The starting design was an antibody Fv against a bacterial MazF toxin (annotated as transcriptional modulator of MazE/toxin MazF), and it sat across a patch of strands and loops, using all six CDRs.

Target sequence: MRNAGDVVLFRFPQADLAEGKLRPALLLGKLPGEFDDWLTCMVSSQTRHYLPDFDEIVQEGDPDFARSGLKLESVIRVGRLAVIEGDHLLGEVGRITDERLKRIKRHLADWVLE

Starting design: VH: QVQLQESGPGLVKPSETLSLTCTVSGFPVNDQWNHWVRQAPGKGLEWLGVIRPRGTTTYNTPFTSRLTISVDTSKNQFSLKLSSVTAADTAVYYCARESDWALEHWGQGTLVTVSS VL: EIVLTQSPDFQSVTPKEKVTITCRASQSVSILLHWYQQKPDQSPKLLIKHINELMSGIPSRFSGSGSGTDFTLTINSLEAEDAATYYCQQSLGDPYTFGQGTKLEIK

Modelled complex:
């Protein structure tokens, strides 16, 4: 069963249909309605794109690094949103802390309301 | 192209420390997870532990008191030390590099014999 | 710790026949189940990753299937060069674990 705060794997489509790499994404919540659609944030090991006071970094020493299933220090790109159908989510690998999830949702909501 | 090469003594006396080094070519040693795996003669593969880019480690439960994995970024190497060895530690030791959640690259392996 | 149990431990096989090796996990490993081939006196070689993703250069007679806890490696038409020991391995949980191995010999 999928929940907000779960870290899941999906295969990012490429324009030439070449075999893509697995990418982690963070589940923010299931969309309203009868379809199995999930709002997600992209997760990237390219930490240079980190936006202070908006994005989150999960570092090797953080309490949720091991339980998140992430293999590398990663940025959760709060503004890099996607809706992914449940059938395209390949499997969950872990989850972040509830505290981190609340911060992410707060930053996203505040930004959208500006 | 990624290449891994194990090096170290092939013979170690009981109660001493087994020490091996894996030299990584083609990529920085600290950009992925790096693993040690061993195989006793005629037996299966046994995962020993991992070192991550920032130096954190996880060791398989039977080895937590005897195993140390470390990294030297200046030499592009990571290393294994196993203390208080016995004949049961005789094995081929492999280093392996993780890519895309799988152990994609392996060294050729080095046999370490624990004997008087 | 996630235990992987392979079946069979050993199989003697006639060339051109279909071979099936199973791997059963003690709990879900998601899609993080991989297969390795090891020939005598050689390093393990990653054959299939993520249940069913065949590595570059591996013959198409190899395939993987399964989900969650039950996984299968299939060799559709065995060649003599396929005589080896095959291991499943999971990378979801710490520690990483391997199955005990399945040795295939040519009859």
């Amino acid at each position: 069963m999928r929940n907000a705060g779960d870290v899941v794997l999906f295969r990012f489509p490429q324009a030439d249909l070449a075999e893509g790499k697995l990418r982690p994404a963070l589940l923010l919540g299931k969309l309203p309605g009868e379809f199995d659609d999930w709002l997600t944030c992209m997760v990237s090991s390219q930490t240079r794109h980190y936006l202070p006071d908006f994005d989150e970094i999960v570092q090797e020493g953080d309490p949720d690094f091991a339980r998140s299933g992430l293999k590398l220090e990663s940025v959760i790109r709060v503004g890099r949103l996607a809706v992914i159908e449940g059938d395209h989510l390949l499997g969950e690998v872990g989850r972040i802390t509830d505290e981190r999830l609340k911060r992410i949702k707060r930053h996203l909501a505040d930004w959208v309301l500006e | 192209q990624v290449q891994l090469q194990e090096s170290g003594p092939g013979l170690v006396k009981p109660s001493e420390t087994l020490s091996l080094t894996c030299t990584v070519s083609g990529f920085p040693v600290n950009d992925q997870w790096n693993h040690w795996v061993r195989q006793a003669p005629g037996k299966g593969l046994e995962w020993l532990g991992v070192i991550r880019p920032r130096g954190t480690t996880t060791y398989n439960t039977p080895f937590t008191s005897r195993l140390t994995i470390s990294v030297d970024t200046s030499k592009n190497q990571f290393s294994l030390k196993l203390s208080s060895v016995t004949a049961a530690d005789t094995a081929v030791y492999y280093c392996a590099r993780e890519s895309d959640w799988a152990l994609e690259h392996w060294g050729q392996g080095t046999l370490v014999t624990v004997s008087s | 710790e996630i235990v992987l149990t392979q079946s069979p431990d050993f199989q003697s096989v006639t060339p051109k026949e279909k071979v099936t090796i199973t791997c059963r996990a003690s709990q879900s490993v998601s899609i993080l189940l991989h297969w390795y081939q090891q020939k005598p006196d050689q390093s393990p070689k990653l054959l299939i990753k993520h249940i069913n993703e065949l590595m570059s250069g591996i013959p198409s007679r190899f395939s993987g299937s399964g989900s969650g806890t039950d996984f299968t490696l299939t060799i559709n038409s065995l060649e003599a060069e396929d005589a080896a020991t095959y291991y499943c391995q999971q990378s979801l949980g710490d520690p990483y674990t391997f199955g005990q191995g399945t040795k295939l010999e040519i009859k």

Every structure and outcome here was computed, so the rankings reflect predicted interfaces and no laboratory measurement. Numbering is sequential along each chain.

Target K71 was surrounded by heavy-chain W33, E98 and W101 and light-chain S91 and Y96. Heavy-chain CDR2 met target E60, L72 and E73. The light chain covered the nonpolar target residues L9, L22, L90 and V93, and its E53 paired with target R11.

## Light-chain position 53

Replacing E with T at light-chain position 53 gave a variant predicted to bind more tightly. The glutamate's salt bridge with target R11 disappeared, and the threonine only grazed target R11 and E19. Elsewhere, heavy-chain T56 settled against target E60 and light-chain L32 against target V93. A small shift in seating may have helped, but the local contacts did not explain the gain. This variant became the parent sequence.

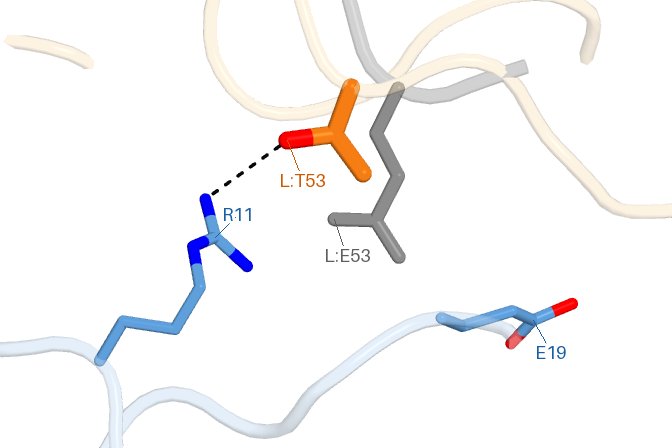
E to T at light-chain position 53 beside target R11 and E19, with the old side chain gray, the new one orange and target residues blue. Throughout, dashed lines are the polar contacts of just the one model drawn; the description keeps to bonds found in a majority of the models.

## Heavy-chain position 101

W to Y at heavy-chain position 101 ranked about level with the parent sequence. Like tryptophan, tyrosine lay against target L9 and K71 and hydrogen-bonded to the backbone of target G69. Both offer a flat ring and a hydrogen-bond donor, which probably made them interchangeable. W101 was kept.

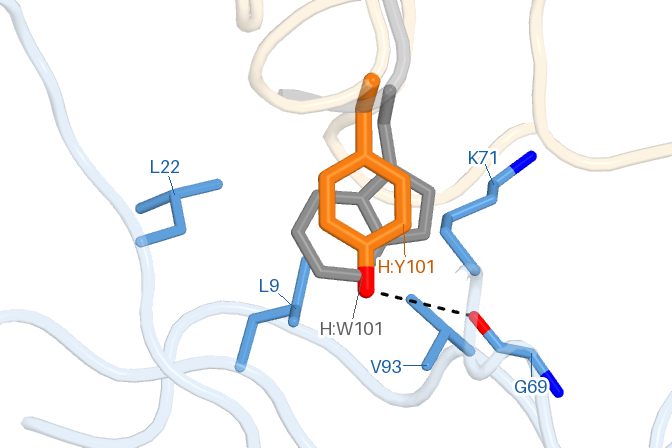
W to Y at heavy-chain position 101, with target L9, L22, G69, K71 and V93.

## Heavy-chain positions 33 and 99

With two heavy-chain replacements, W to Q at position 33 and S to D at position 99, the design was expected to be a much stronger binder. Q33 still rested on target K71, though without tryptophan's hydrogen bond to its backbone. S99 had lacked a consistent partner, whereas D99 formed a salt bridge with target K21.

Neighboring contacts changed too. Heavy-chain D100 and W101 gained hydrogen bonds to the backbone of target L22, while W101 gave up its bond to target G69 and heavy-chain E98 lost its salt bridge with target K71. The new charge pair may have drawn the loop toward target L22, or the smaller residue at 33 may have made room, but neither replacement was tested alone. Both were carried forward.

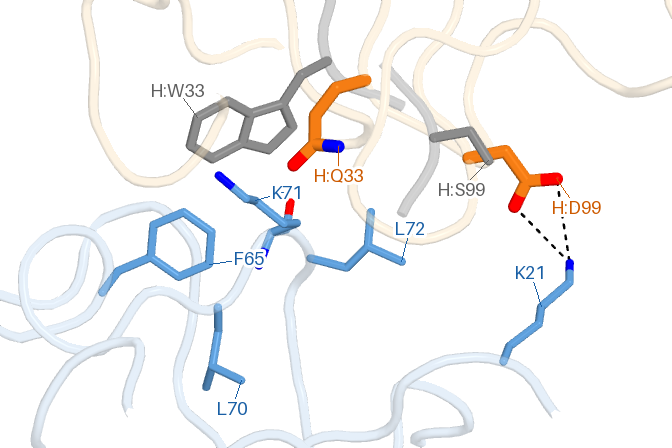
W to Q at heavy-chain position 33 and S to D at position 99, with target K21, F65, K71 and L72.

## Heavy-chain position 53

P to Y at heavy-chain position 53 ranked far lower. Tyrosine touched target L72 as proline had, but heavy-chain Q33 came off target K71, and heavy-chain W101 lost its contact with target P24 and its bond to the target L22 backbone. New contacts, including a salt bridge from light-chain D94 to target K71, did not compensate. The compact, rigid proline may have held the loop in a shape that suited the wider interface, and it stayed.

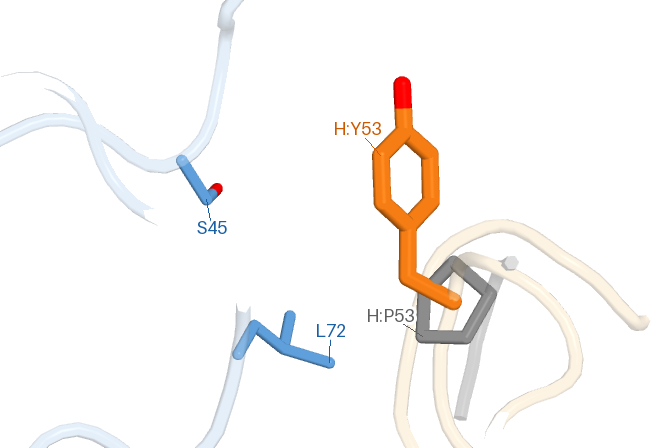
P to Y at heavy-chain position 53 near target S45 and L72, with the old binder laid onto the new pose.

## Heavy-chain position 101 again

The variant with W to M at heavy-chain position 101 was predicted to bind more weakly. In the parent sequence, tryptophan now spanned target L9, L22, P24, G69, K71 and V93 and bonded to the L22 backbone. Methionine reached only L9 and L22. A thin, flexible side chain with no donor apparently could not stand in for a broad ring, so the replacement was dropped.

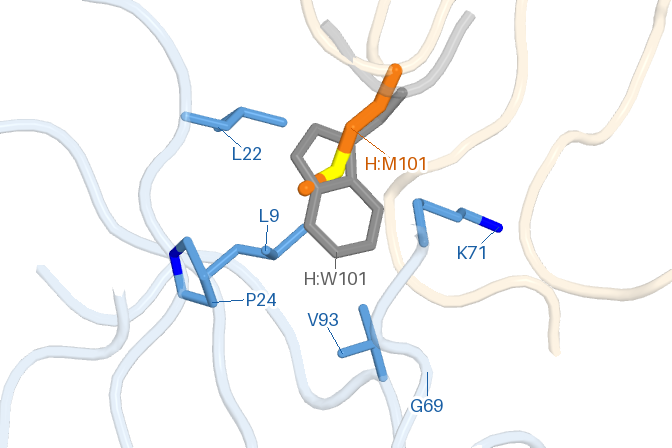
W to M at heavy-chain position 101, with target L9, L22, P24, G69, K71 and V93.

## Heavy-chain position 101 and light-chain position 50

Combining W to M at heavy-chain position 101 with H to V at light-chain position 50 gave a design expected to be a much weaker binder than the parent sequence. Methionine again covered less, this time target L9 and K71. Valine kept histidine's contact with target L22 but lost its hydrogen bond to target R11, and the salt bridge between heavy-chain D99 and target K21 also broke. The drop exceeded that for methionine alone, suggesting that the histidine mattered, at least in this background. Neither replacement was kept.

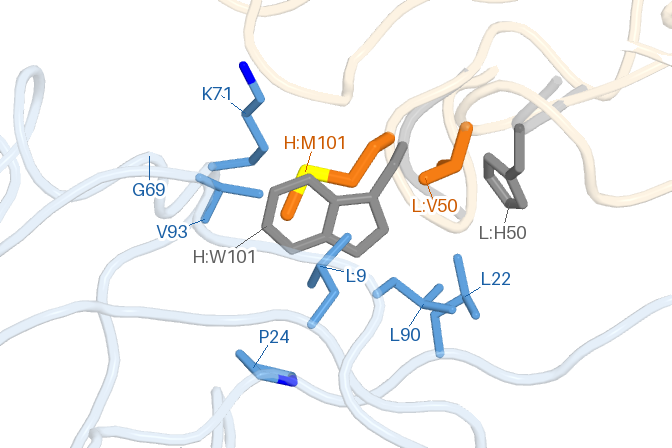
W to M at heavy-chain position 101 and H to V at light-chain position 50, with target residues including L9, L22 and K71.

## Heavy-chain position 56 and light-chain position 30

T to H at heavy-chain position 56, together with S to N at light-chain position 30, ranked far lower. Histidine stayed against target E60 but lost threonine's hydrogen bond to it. Asparagine kept serine's bond to the target E92 backbone and added one to target G91. Meanwhile, hydrogen bonds from heavy-chain W101 to target L22 and from light-chain H50 to target R11 disappeared. Either larger side chain could have unsettled the fit, and both were discarded.

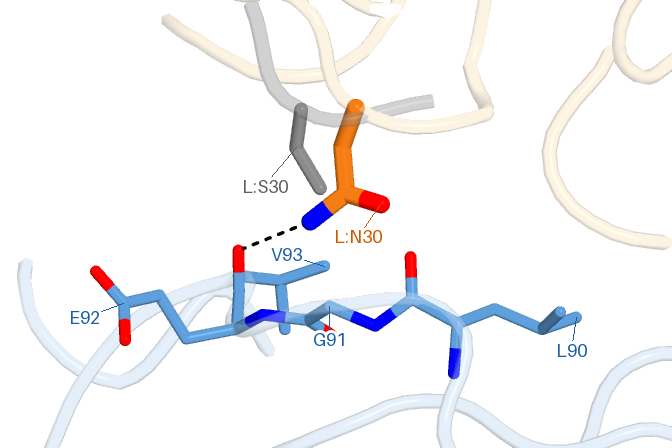
S to N at light-chain position 30, with target L90, G91, E92 and V93.

## Heavy-chain position 52

Predicted binding was essentially unchanged by R to F at heavy-chain position 52. Both side chains leaned on target E60 and F65, so arginine seemed to be supplying contact surface more than charge. Heavy-chain E98 regained its salt bridge with target K71, with no evident net benefit. The parent sequence retained R52.

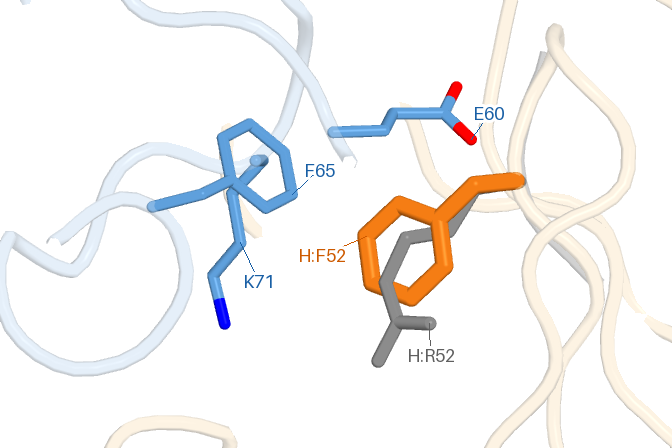
R to F at heavy-chain position 52, with target E60, F65 and K71.

## Heavy-chain position 100

After D to L at heavy-chain position 100, the design was predicted to bind much more weakly. Aspartate had lain against target K21 and hydrogen-bonded to the target L22 backbone, while leucine, whose side chain cannot make that bond, only brushed L22. Its heavy-chain neighbors suffered too: D99 lost its salt bridge with target K21, and W101 lost its hold on target L22. D100 therefore appeared to anchor this stretch of the loop, and it was retained.

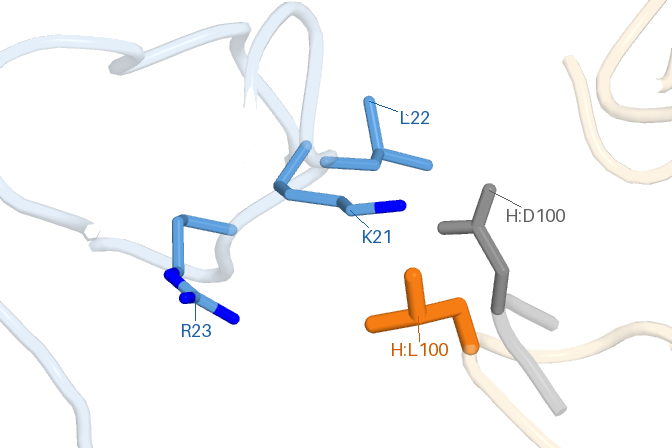
D to L at heavy-chain position 100, with target K21, L22 and R23.

## Heavy-chain position 54

R to G at heavy-chain position 54 left the ranking about where it was. Arginine had made a salt bridge with target E73 and engaged target E60 through packing and a backbone hydrogen bond, whereas glycine made no lasting contact. The contacts did not explain this tolerance, although salt bridges often contribute little when exposed to water. The parent sequence was unchanged.

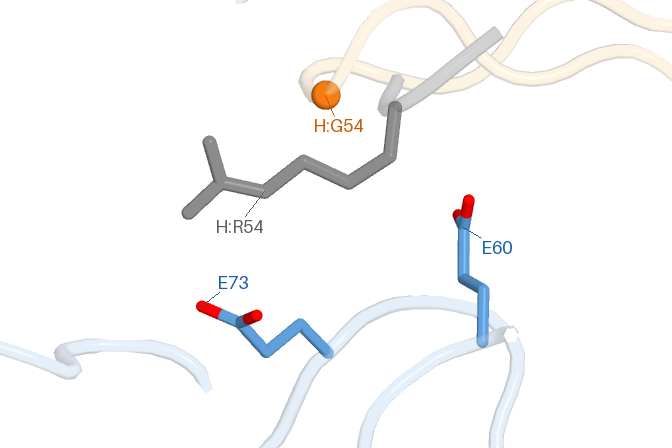
R to G at heavy-chain position 54, with target E60 and E73.

## Heavy-chain positions 32 and 52

A heavy-chain variant carrying Q to W at position 32 and R to I at position 52 was expected to be a weaker binder. Glutamine had been in marginal contact with target L72, and tryptophan found no stable partner. Isoleucine preserved the packing against target E60 and F65. Elsewhere, heavy-chain Q33 left target K71, and heavy-chain W101 lost target P24 and its bond to target L22. The earlier tolerance at 52 made W32 the likelier cause, but isoleucine was never tested alone. The pair was dropped.

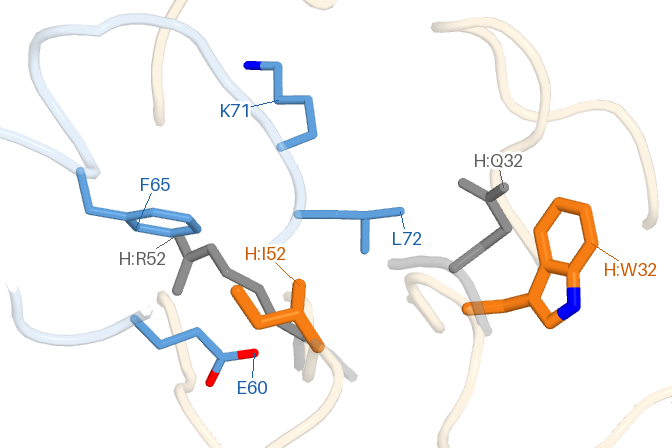
Q to W at heavy-chain position 32 and R to I at position 52, with target E60, F65, K71 and L72.

## Heavy-chain position 98

E to L at heavy-chain position 98 ranked higher. In the parent sequence, the glutamate hardly reached target K71. Leucine packed against that lysine, and heavy-chain Q33 gained a hydrogen bond to its backbone. Much of a lysine side chain is hydrocarbon, and the light chain already offered polar partners, so a nonpolar neighbor plausibly suited it better than a poorly paired charge. This variant became the parent sequence.

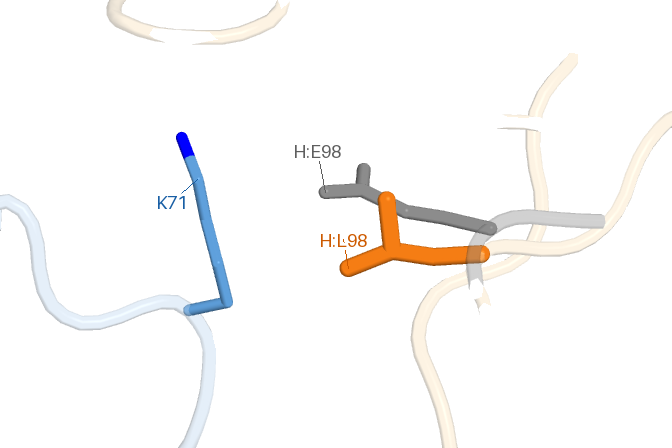
E to L at heavy-chain position 98, with target K71.

## Heavy-chain position 52 and light-chain position 53

With R to L at heavy-chain position 52 and T to E at light-chain position 53, the design was predicted to bind about as tightly as before. Leucine took over arginine's contacts with target E60 and F65. Threonine had by now been hydrogen-bonding to target R11 and E19, and glutamate traded those bonds for the original R11 salt bridge. Threonine's earlier advantage may have depended on the background, or the leucine may have offset its loss. Neither replacement was adopted.

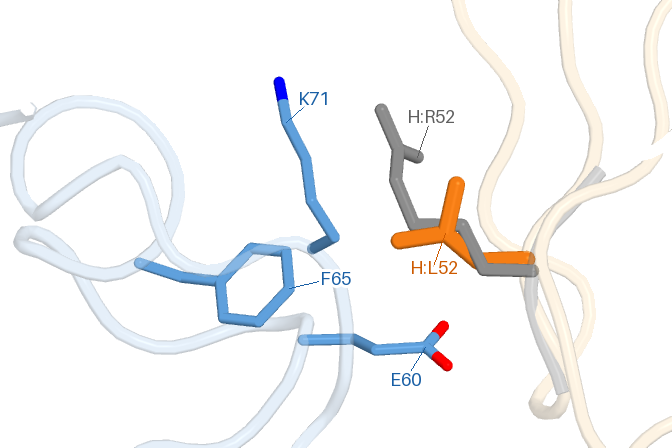
R to L at heavy-chain position 52, with target E60, F65 and K71.

## Heavy-chain positions 54 and 101

R to K at position 54 and W to Y at position 101, both in the heavy chain, ranked alongside the parent sequence. Lysine reproduced arginine's contacts with target E60 and E73. Tyrosine covered target L9, L22 and K71, without tryptophan's wider reach or its backbone bond. Given the methionine variants, this suggested that the aromatic ring mattered more than that particular bond. The parent sequence stayed as it was.

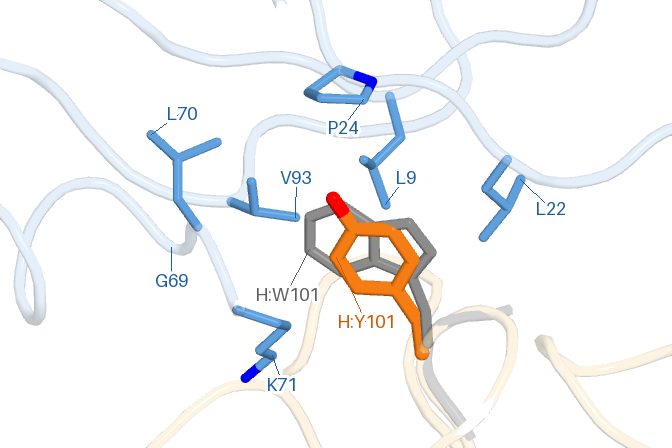
W to Y at heavy-chain position 101, with target residues including L9, L22, P24 and K71.

## Heavy-chain position 53 again

Repeated with heavy-chain L98 in place, P to Y at heavy-chain position 53 was again predicted to bind much more weakly. Proline had sat against target L72, while tyrosine only skimmed target L72 and E60. Heavy-chain T56 lost its backbone hydrogen bond to target E60, and light-chain T53 its bond to target R11. A large penalty in both backgrounds supported a structural role for the proline, which remained.

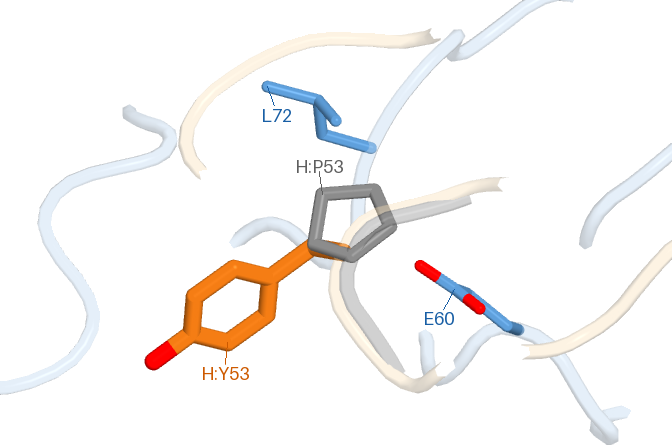
P to Y at heavy-chain position 53, with target E60 and L72.

## What the predictions favored

The best design carried T53 in the light chain and Q33, L98 and D99 in the heavy chain. It ranked far higher than the start, and its interface was predicted with confidence.

Best design: VH: QVQLQESGPGLVKPSETLSLTCTVSGFPVNDQQNHWVRQAPGKGLEWLGVIRPRGTTTYNTPFTSRLTISVDTSKNQFSLKLSSVTAADTAVYYCARLDDWALEHWGQGTLVTVSS VL: EIVLTQSPDFQSVTPKEKVTITCRASQSVSILLHWYQQKPDQSPKLLIKHINTLMSGIPSRFSGSGSGTDFTLTINSLEAEDAATYYCQQSLGDPYTFGQGTKLEIK

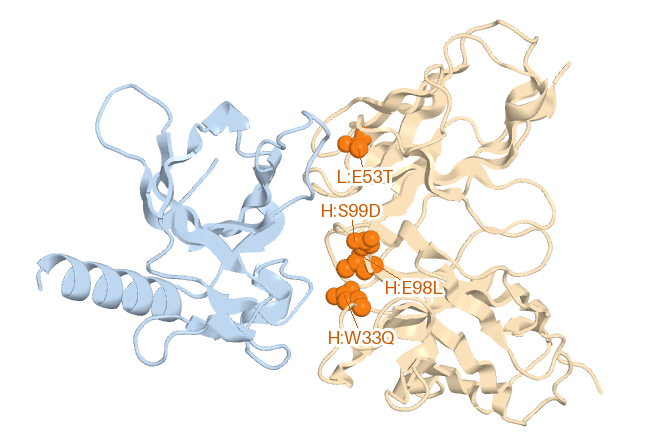
The whole final complex, with the target pale blue, the binder pale orange and side chains that differ from the start as orange spheres.

The predictions favored a heavy-chain CDR3 with a nonpolar leucine at 98 against target K71, aspartates at 99 and 100 facing target K21 and the L22 backbone, and an aromatic ring at 101 over target L9, L22 and K71. The gain with D99 was seen only together with heavy-chain Q33. In heavy-chain CDR2, they favored proline at 53 beside target L72, while position 52 accepted phenylalanine and position 54 even glycine.

On the light-chain side, the favored design placed I31, L32 and L92 on the target's nonpolar patch, with hydrogen bonds from H50 and T53 to target R11 and from S91 and Y96 to target K71.

The replacements to avoid, by these predictions, were tyrosine at heavy-chain 53, leucine at heavy-chain 100 and methionine at heavy-chain 101, especially alongside light-chain V50. Heavy-chain H56 with light-chain N30, and heavy-chain W32 with I52, were disfavored as pairs.